# A nanobody against a mycobacterial acyl carrier protein

The target is an acyl carrier protein from Mycobacteriaceae, a small protein of the kind that holds growing acyl chains during lipid synthesis. The binding site is largely helical, with nonpolar side chains flanked by acidic ones.

Target sequence: MQTKGEAGSRRPAGYSHMTATDSSASPAVSDGLVSILRDDLELPCQSLSASTRLVDDLGMDSVSFAVGLVTIEEKFGVQLSEEDLITCSTVGDLQSVIDQRSAA

Starting nanobody: QVQLQESGGGLVQPGGSLRLSCIASGRTDSIDVMGWFRQVPGKERTFVSGISAGDEEGYYVNSVKGRFTISRDRAKNTVYLQMNSLKPEDTAVYYCAAIGLPGFRVYWGQGTQVTVSS

This is the structural model for those sequences.
Amino acid sequence: MQTKGEAGSRRPAGYSHMTATDSSASPAVSDGLVSILRDDLELPCQSLSASTRLVDDLGMDSVSFAVGLVTIEEKFGVQLSEEDLITCSTVGDLQSVIDQRSAA
Amino acid sequence: QVQLQESGGGLVQPGGSLRLSCIASGRTDSIDVMGWFRQVPGKERTFVSGISAGDEEGYYVNSVKGRFTISRDRAKNTVYLQMNSLKPEDTAVYYCAAIGLPGFRVYWGQGTQVTVSS
């Protein structure tokens, strides 16, 4: 029955009661995160997508990582931990952490 | 914990130069990255340049690359931003930031005004 691959979440009405188990199918990277990476940090974002790798594709280093975190926290109003970030390999991973930390 | 004090802002003509300084005091051994942000009234604060404790090379946004140079004096816990070839578009309040690990604590200075105008 569940023939779809990774279970994408649904956008319809079920969304309202599932904040704690947010498996949101938000595959697109938010405009806010794109703006931070492209405009604020000026990383090489010619075809930025959720699968874009933070280090290997964007060339992020310790400065861009730290500054990126500061900017994300200010623009999204979230608190991120070092532990949240050490497991992020891609832009999609980073968007997922932001989504998980967003207050409802 | 960490206090930051900026200085060196002012009024300068286009093409002129200023050197900003930011001295860190307090628990400075936890600072991993220091840098500069700037804010135009009514706009969000945006990144300009940064430098890590382990590097001598700075990171710059394209609009200032080749014109601004960030450097650090570790003995004085001070970071500098040498701003050359200033343009009216560089007019902003410049804030020093220090980012410490673990936990990514961010400390901000009070800001110093830079105005580039004839």
């Amino acid at each position: 029955m569940q023939t779809k691959g990774e279970a994408g979440s649904r956008r319809p009405a079920g969304y309202s009661h599932m904040t704690a188990t947010d498996s949101s199918a938000s595959p697109a990277v938010s405009d806010g995160l794109v703006s931070i990476l492209r405009d604020d940090l000026e990383l090489p974002c010619q075809s930025l997508s959720a699968s874009t790798r933070l280090v290997d594709d964007l060339g992020m280093d310790s400065v861009s990582f730290a500054v990126g975190l500061v900017t994300i926290e200010e623009k999204f109003g979230v608190q991120l931990s070092e532990e949240d970030l050490i497991t992020c390999s891609t832009v999609g991973d980073l968007q997922s952490v932001i989504d998980q930390r967003s207050a409802a | 914990q960490v206090q930051l004090q900026e200085s060196g802002g002012g009024l300068v003509q286009p093409g002129g130069s200023l050197r900003l300084s930011c001295i860190a005091s307090g628990r400075t051994d936890s600072i991993d990255v220091m840098g500069w942000f700037r804010q135009v009234p009514g706009k969000e604060r945006t990144f300009v340049s940064g430098i890590s404790a382990g590097d001598e090379e700075g990171y710059y946004v394209n609009s200032v690359k080749g014109r601004f140079t960030i450097s650090r004096d570790r003995a004085k816990n001070t970071v500098y931003l040498q701003m050359n070839s200033l343009k009216p578009e560089d007019t902003a309040v410049y804030y020093c930031a220090a980012i410490g690990l673990p936990g990514f604590r961010v400390y901000w200075g009070q800001g110093t005004q830079v105005t580039v105008s004839s």

Residues are numbered sequentially along each chain, not by an antibody scheme. All structures and binding effects here are computed, not measured. Each variant is compared with the reference, the best design so far.

## The central helix and neighboring loop

In the starting reference, binder V33, F37, F47, I99, V106 and W108 cover a nonpolar strip formed by target V63, A66, V67 and V70. Binder Y59 and N62 hydrogen-bond near one end, and F104 lies at the other.

The first variant models V33->L with F104->H, and the pair appears to impair binding severely. Originally, V33 in CDR1 rests on target V63 and A66, and F104 in CDR3 on target L69, E82 and L85. The variant has no reliable pose, so crowding by leucine and the polarity of histidine are only possible causes.

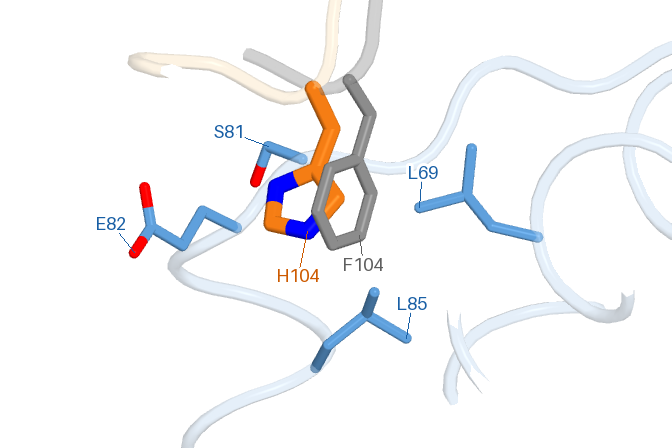
F104->H near target L69, E82 and L85, with the old side chain gray, the new one orange and target residues blue. In every panel, a dashed line is a polar contact in that particular model; the description keeps to bonds found in a majority of the models.

With E57->D and V106->T, predicted binding comes out about equal to the reference, which is retained. Neither acid at CDR2 position 57 holds a steady contact. Threonine, similar in shape to valine, keeps the CDR3 contact with target V70.

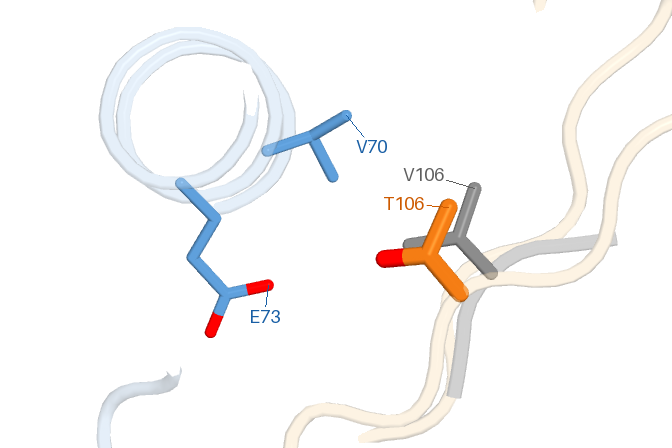
V106->T beside target V70 and E73.

The combination of V33->D and Y59->L is predicted to reduce affinity sharply. No dependable pose emerges. Aspartate would bring charge to a nonpolar patch, while leucine cannot reproduce the hydrogen bond from CDR2 residue Y59 to the backbone of target L41.

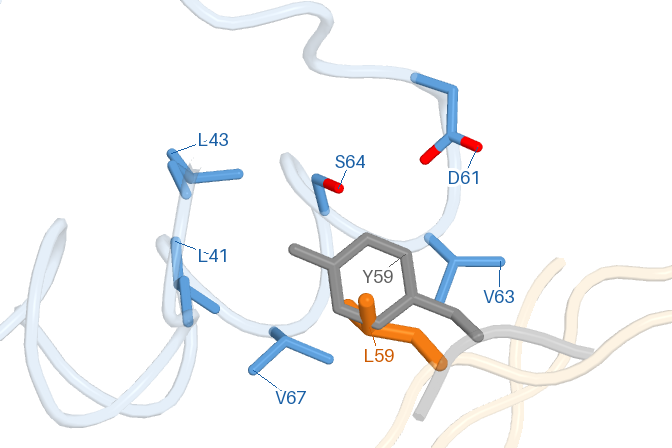
Y59->L near target L41, V63 and S64.

All told, the I51->R, Y59->F variant is expected to bind more weakly. CDR2 position 51 only grazes target V63 with either side chain. F59 still lies against target V63 and S64 but lacks the hydroxyl that bonds to L41, a plausible source of the loss.

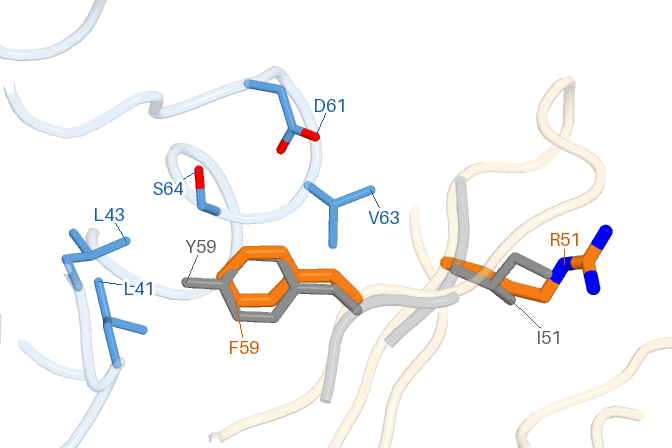
Y59->F and I51->R with target L41, V63 and S64.

The binder bearing G50->A and F104->L is modeled to engage the target less tightly than the reference. A50, in CDR2, brushes target V67 as well as V63, and the smaller L104 keeps target L69 and E82 but loses L85. Binder Y59 also trades its hydrogen bond to target L41 for one to D61, suggesting a shifted fit.

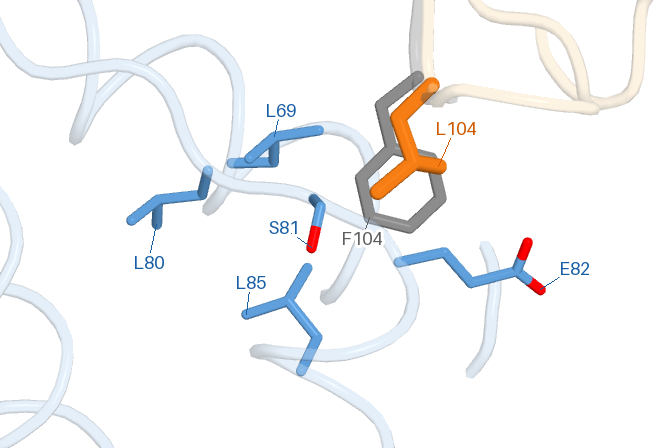
F104->L near target L69, E82 and L85.

Predicted binding after V33->F and Y59->F is weaker. The bulkier F33 contacts target A66 and V67 instead of V63 and A66, while F59 retains only V63. Hydrogen bonds are lost from position 59 to target L41 and from binder N62 to target E42, which probably loosens this end of the interface.

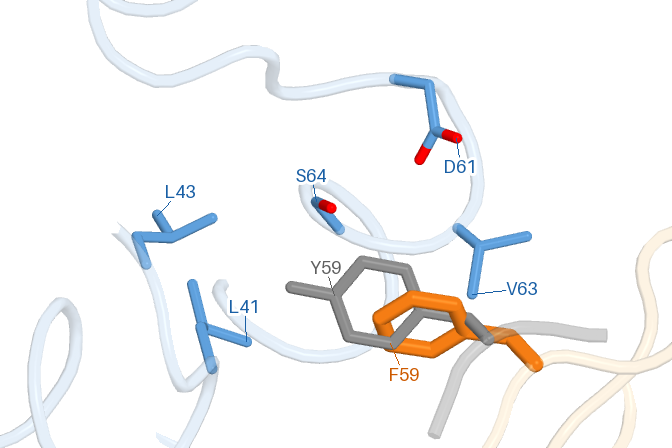
Y59->F with target L41, V63 and S64.

## The CDR2 and CDR3 faces

Modeled together, I99->L and F104->D appear to impair binding. L99, in CDR3, preserves the contacts with target A66 and V70. D104 gives up all of the ring's packing and merely skims target Q79, so a short, charged side chain seems poorly suited to this partly nonpolar, partly acidic surface.

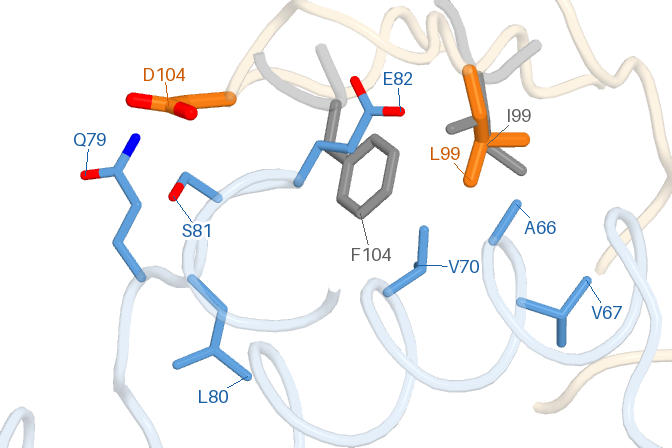
I99->L and F104->D with target A66, V70, Q79 and E82.

With G50->L and P102->A, computed binding comes out weaker than for the reference. A102 brings this CDR3 position just within reach of target E82. L50 settles against target V63 and V67, where glycine scarcely reaches V63, but binder F37 moves from target V67 to V70. The added bulk may displace existing packing.

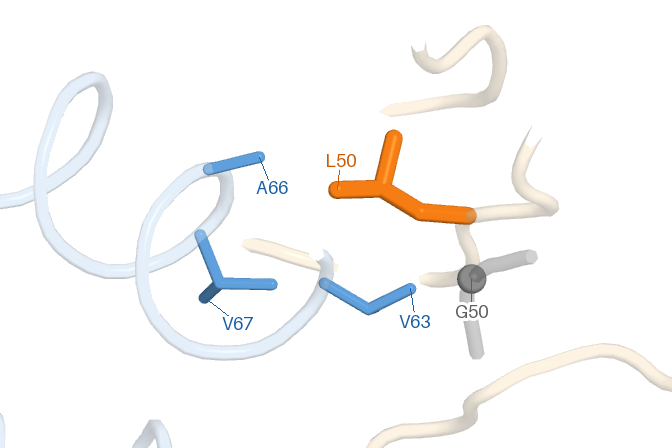
G50->L against target V63, A66 and V67.

Pairing Y59->F with I99->M is classed as strongly affinity-reducing in the prediction. No trustworthy pose is available to explain it. The missing hydroxyl may combine badly with a flexible methionine replacing the branched isoleucine over target A66 and V70.

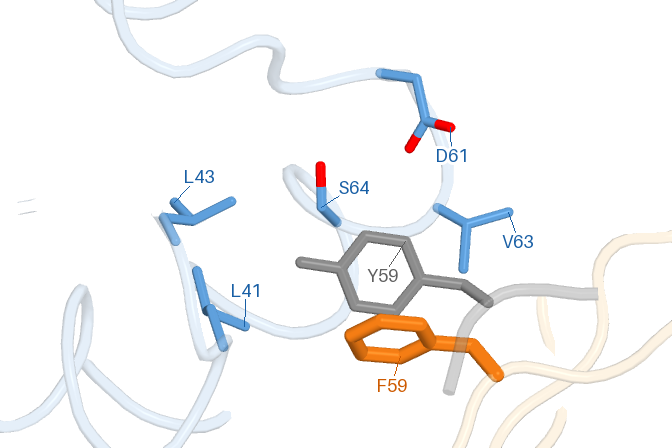
Y59->F near target L41, V63 and S64.

Overall, the S52->E, P102->S variant is predicted to bind more strongly, and it becomes the reference. In CDR2, S52 hardly reaches target S62 and V63, whereas the longer E52 packs against S62 and hydrogen-bonds to it. S102 only brushes target E82, but its neighbors gain contacts: binder L101 with target A66, and binder F104 with target V70. Both the new bond and a resettled CDR3 could contribute.

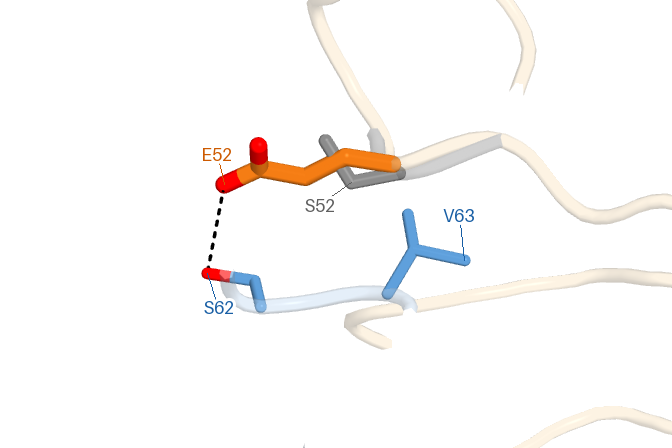
S52->E beside target S62 and V63.

The binder carrying G50->L and Y59->F is expected to engage the target far less tightly than this new reference. L50 again presses on target V63 and V67, while binder V33 loses V63 and A66 and binder F37 loses V67. F59 also forfeits the bond to target L41 and the contact with S64. Leucine seems to gain its contacts at its neighbors' expense.

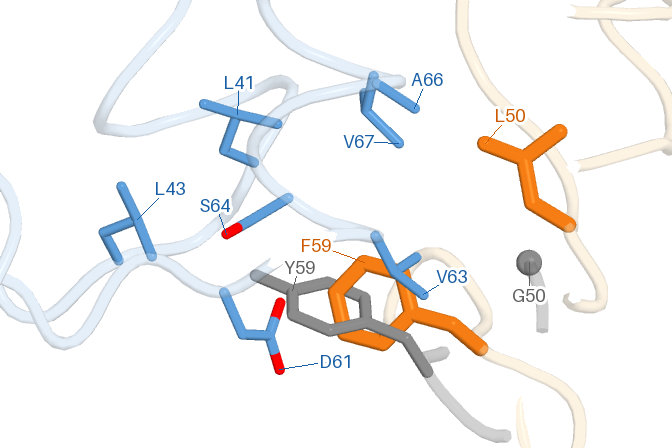
Y59->F and G50->L with target L41, V63, S64 and V67.

Modeled binding after G50->Y and I51->V is much weaker. Position 51 loses its marginal contact with target V63. Y50 lies on target V63 and V67, but binder V33 leaves A66, F37 leaves V67, and E52 loses its bond to S62. The ring probably wedges the surfaces apart.

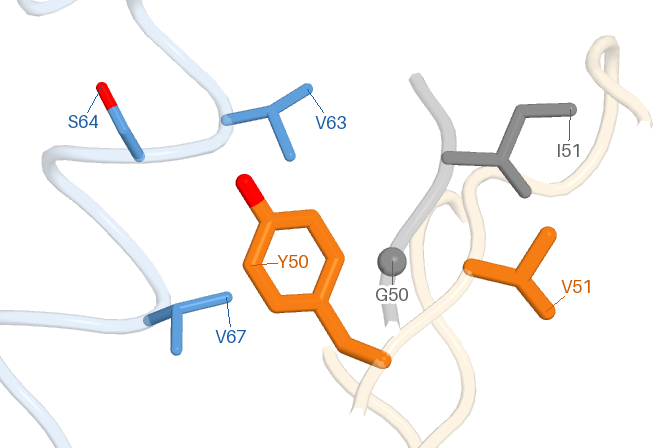
G50->Y and I51->V with target V63, S64 and V67.

## CDR3 and the acidic rim

Here the model contains I51->Y and F104->R, which appear to impair binding greatly. Y51, like isoleucine, only skims target V63. In the current reference, F104 rests on target L69, V70, E73 and L80. R104 forms a salt bridge with E73 and reaches Q79 and S81 but loses V70, so the charge pair may be a poor substitute for the ring.

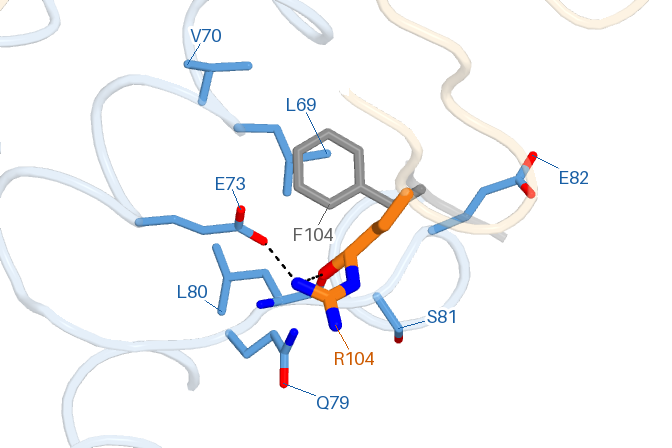
F104->R among target L69, V70, E73 and L80.

With D32->N and F104->L, predicted binding falls below the reference. CDR1 position 32 has no lasting contact before or after. L104 keeps target L69, E73 and L80 but misses V70, suggesting that a nonpolar side chain also needs sufficient size here.

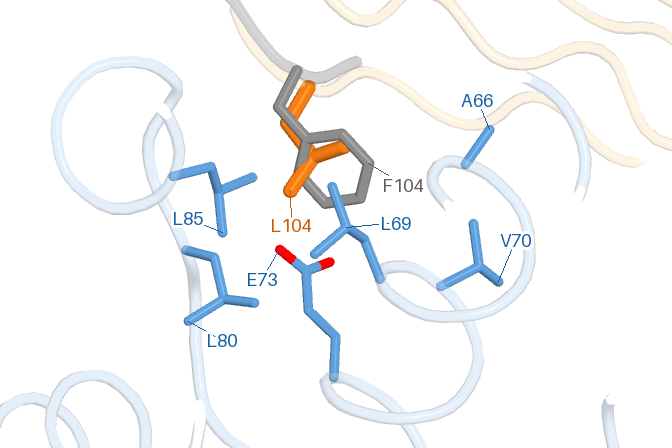
F104->L with target L69, V70, E73 and L80.

L101->T with F104->H is computed to reduce affinity substantially. T101 leaves target A66 for E82, and H104 exchanges all of the phenylalanine's contacts for target S81. These more polar residues seem to let CDR3 slide off the helix.

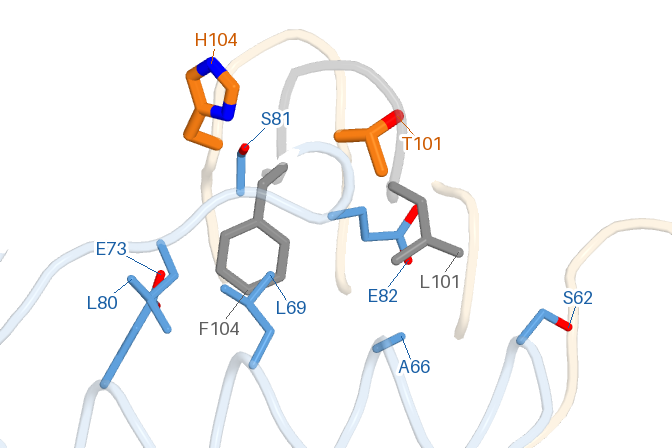
F104->H and L101->T with target A66, L69, S81 and E82.

On balance, the G103->P, V106->T variant is expected to bind more strongly, and it becomes the reference. Proline lacks the backbone NH of glycine, and the hydrogen bond from position 103 to target E82 disappears, but binder S102 now bonds to E82 instead. T106 keeps target V70. Because V106->T appears in an earlier neutral variant, stiffening of CDR3 by proline is a plausible explanation, although that mutation is never tested alone.

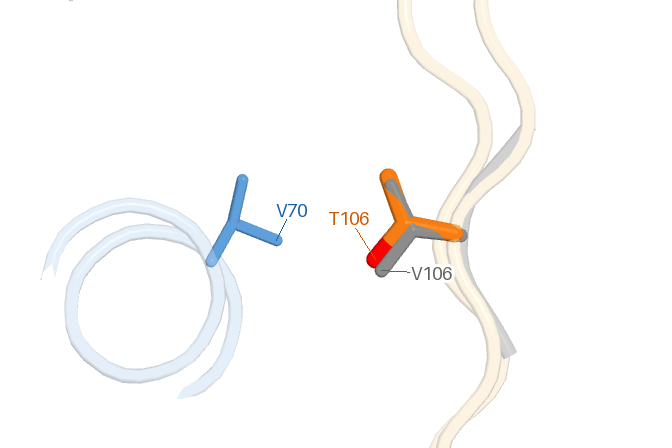
V106->T against target V70.

The binder with G50->D and L101->R is predicted to engage the target far less tightly than the reference. It has no reliable pose. Both mutations would put charge beside the nonpolar strip, where G50 approaches target V63 and L101 rests on target A66.

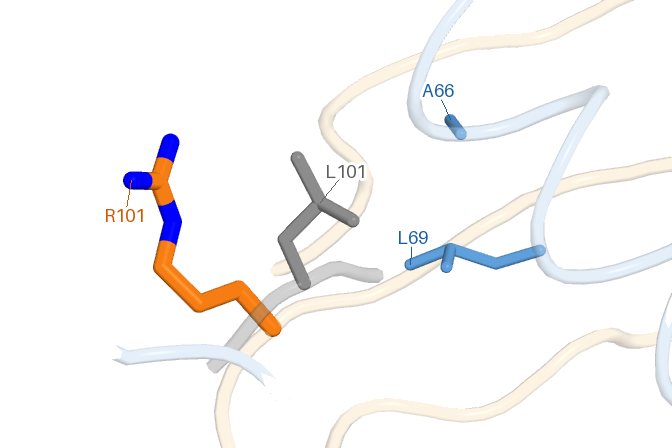
L101->R near target A66 and L69, with the variant laid onto the earlier design's pose.

Computed binding after E52->D and F104->Y is about the same, so the reference stands. The shorter D52 still hydrogen-bonds to target S62. Y104 keeps target L69, E73 and L80, swaps V70 for L85 and adds a hydrogen bond to E73. Both mutations preserve the essential chemistry, which may explain the tolerance.

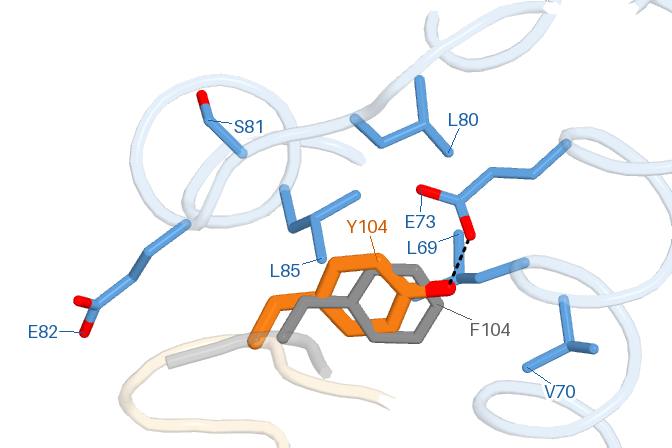
F104->Y among target L69, V70, E73, L80 and L85.

## The whole interface

The best design carries S52->E, P102->S, G103->P and V106->T. Its interface is modeled with confidence, and its predicted binding is far stronger than that of the starting nanobody.

Final nanobody: QVQLQESGGGLVQPGGSLRLSCIASGRTDSIDVMGWFRQVPGKERTFVSGIEAGDEEGYYVNSVKGRFTISRDRAKNTVYLQMNSLKPEDTAVYYCAAIGLSPFRTYWGQGTQVTVSS

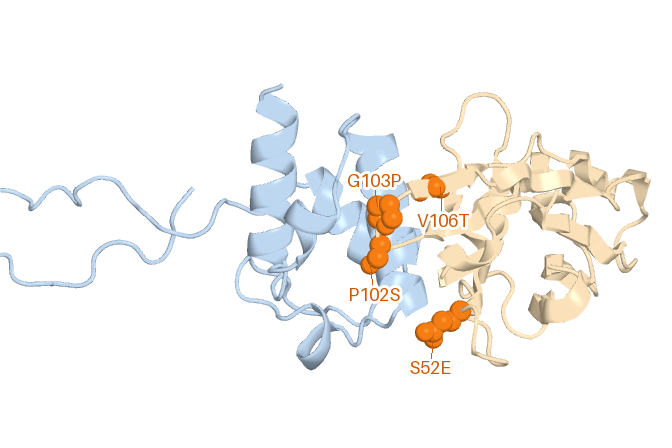
The final complex, with the target pale blue, the binder pale orange and side chains that differ from the start as orange spheres.

The predictions favor close, nonpolar coverage of target V63, A66, V67 and V70 by binder V33, F37, F47, I99, L101 and W108, with valine or threonine at 106. They favor glycine at 50, apparently to leave room for this packing, and a large aromatic ring, phenylalanine or tyrosine, at 104 against target L69 and L80.

Around that core, the favored design places polar anchors: the Y59 hydroxyl to the target L41 backbone, N62 to target E42, an acid at 52 to target S62, R45 to target E74, and S102, beside P103, to target E82. Since the mutations come in pairs, individual contributions remain inferences. The predictions argue against bulk at 33 or 50, charge facing the nonpolar strip, small or charged residues at 104, and loss of the tyrosine at 59.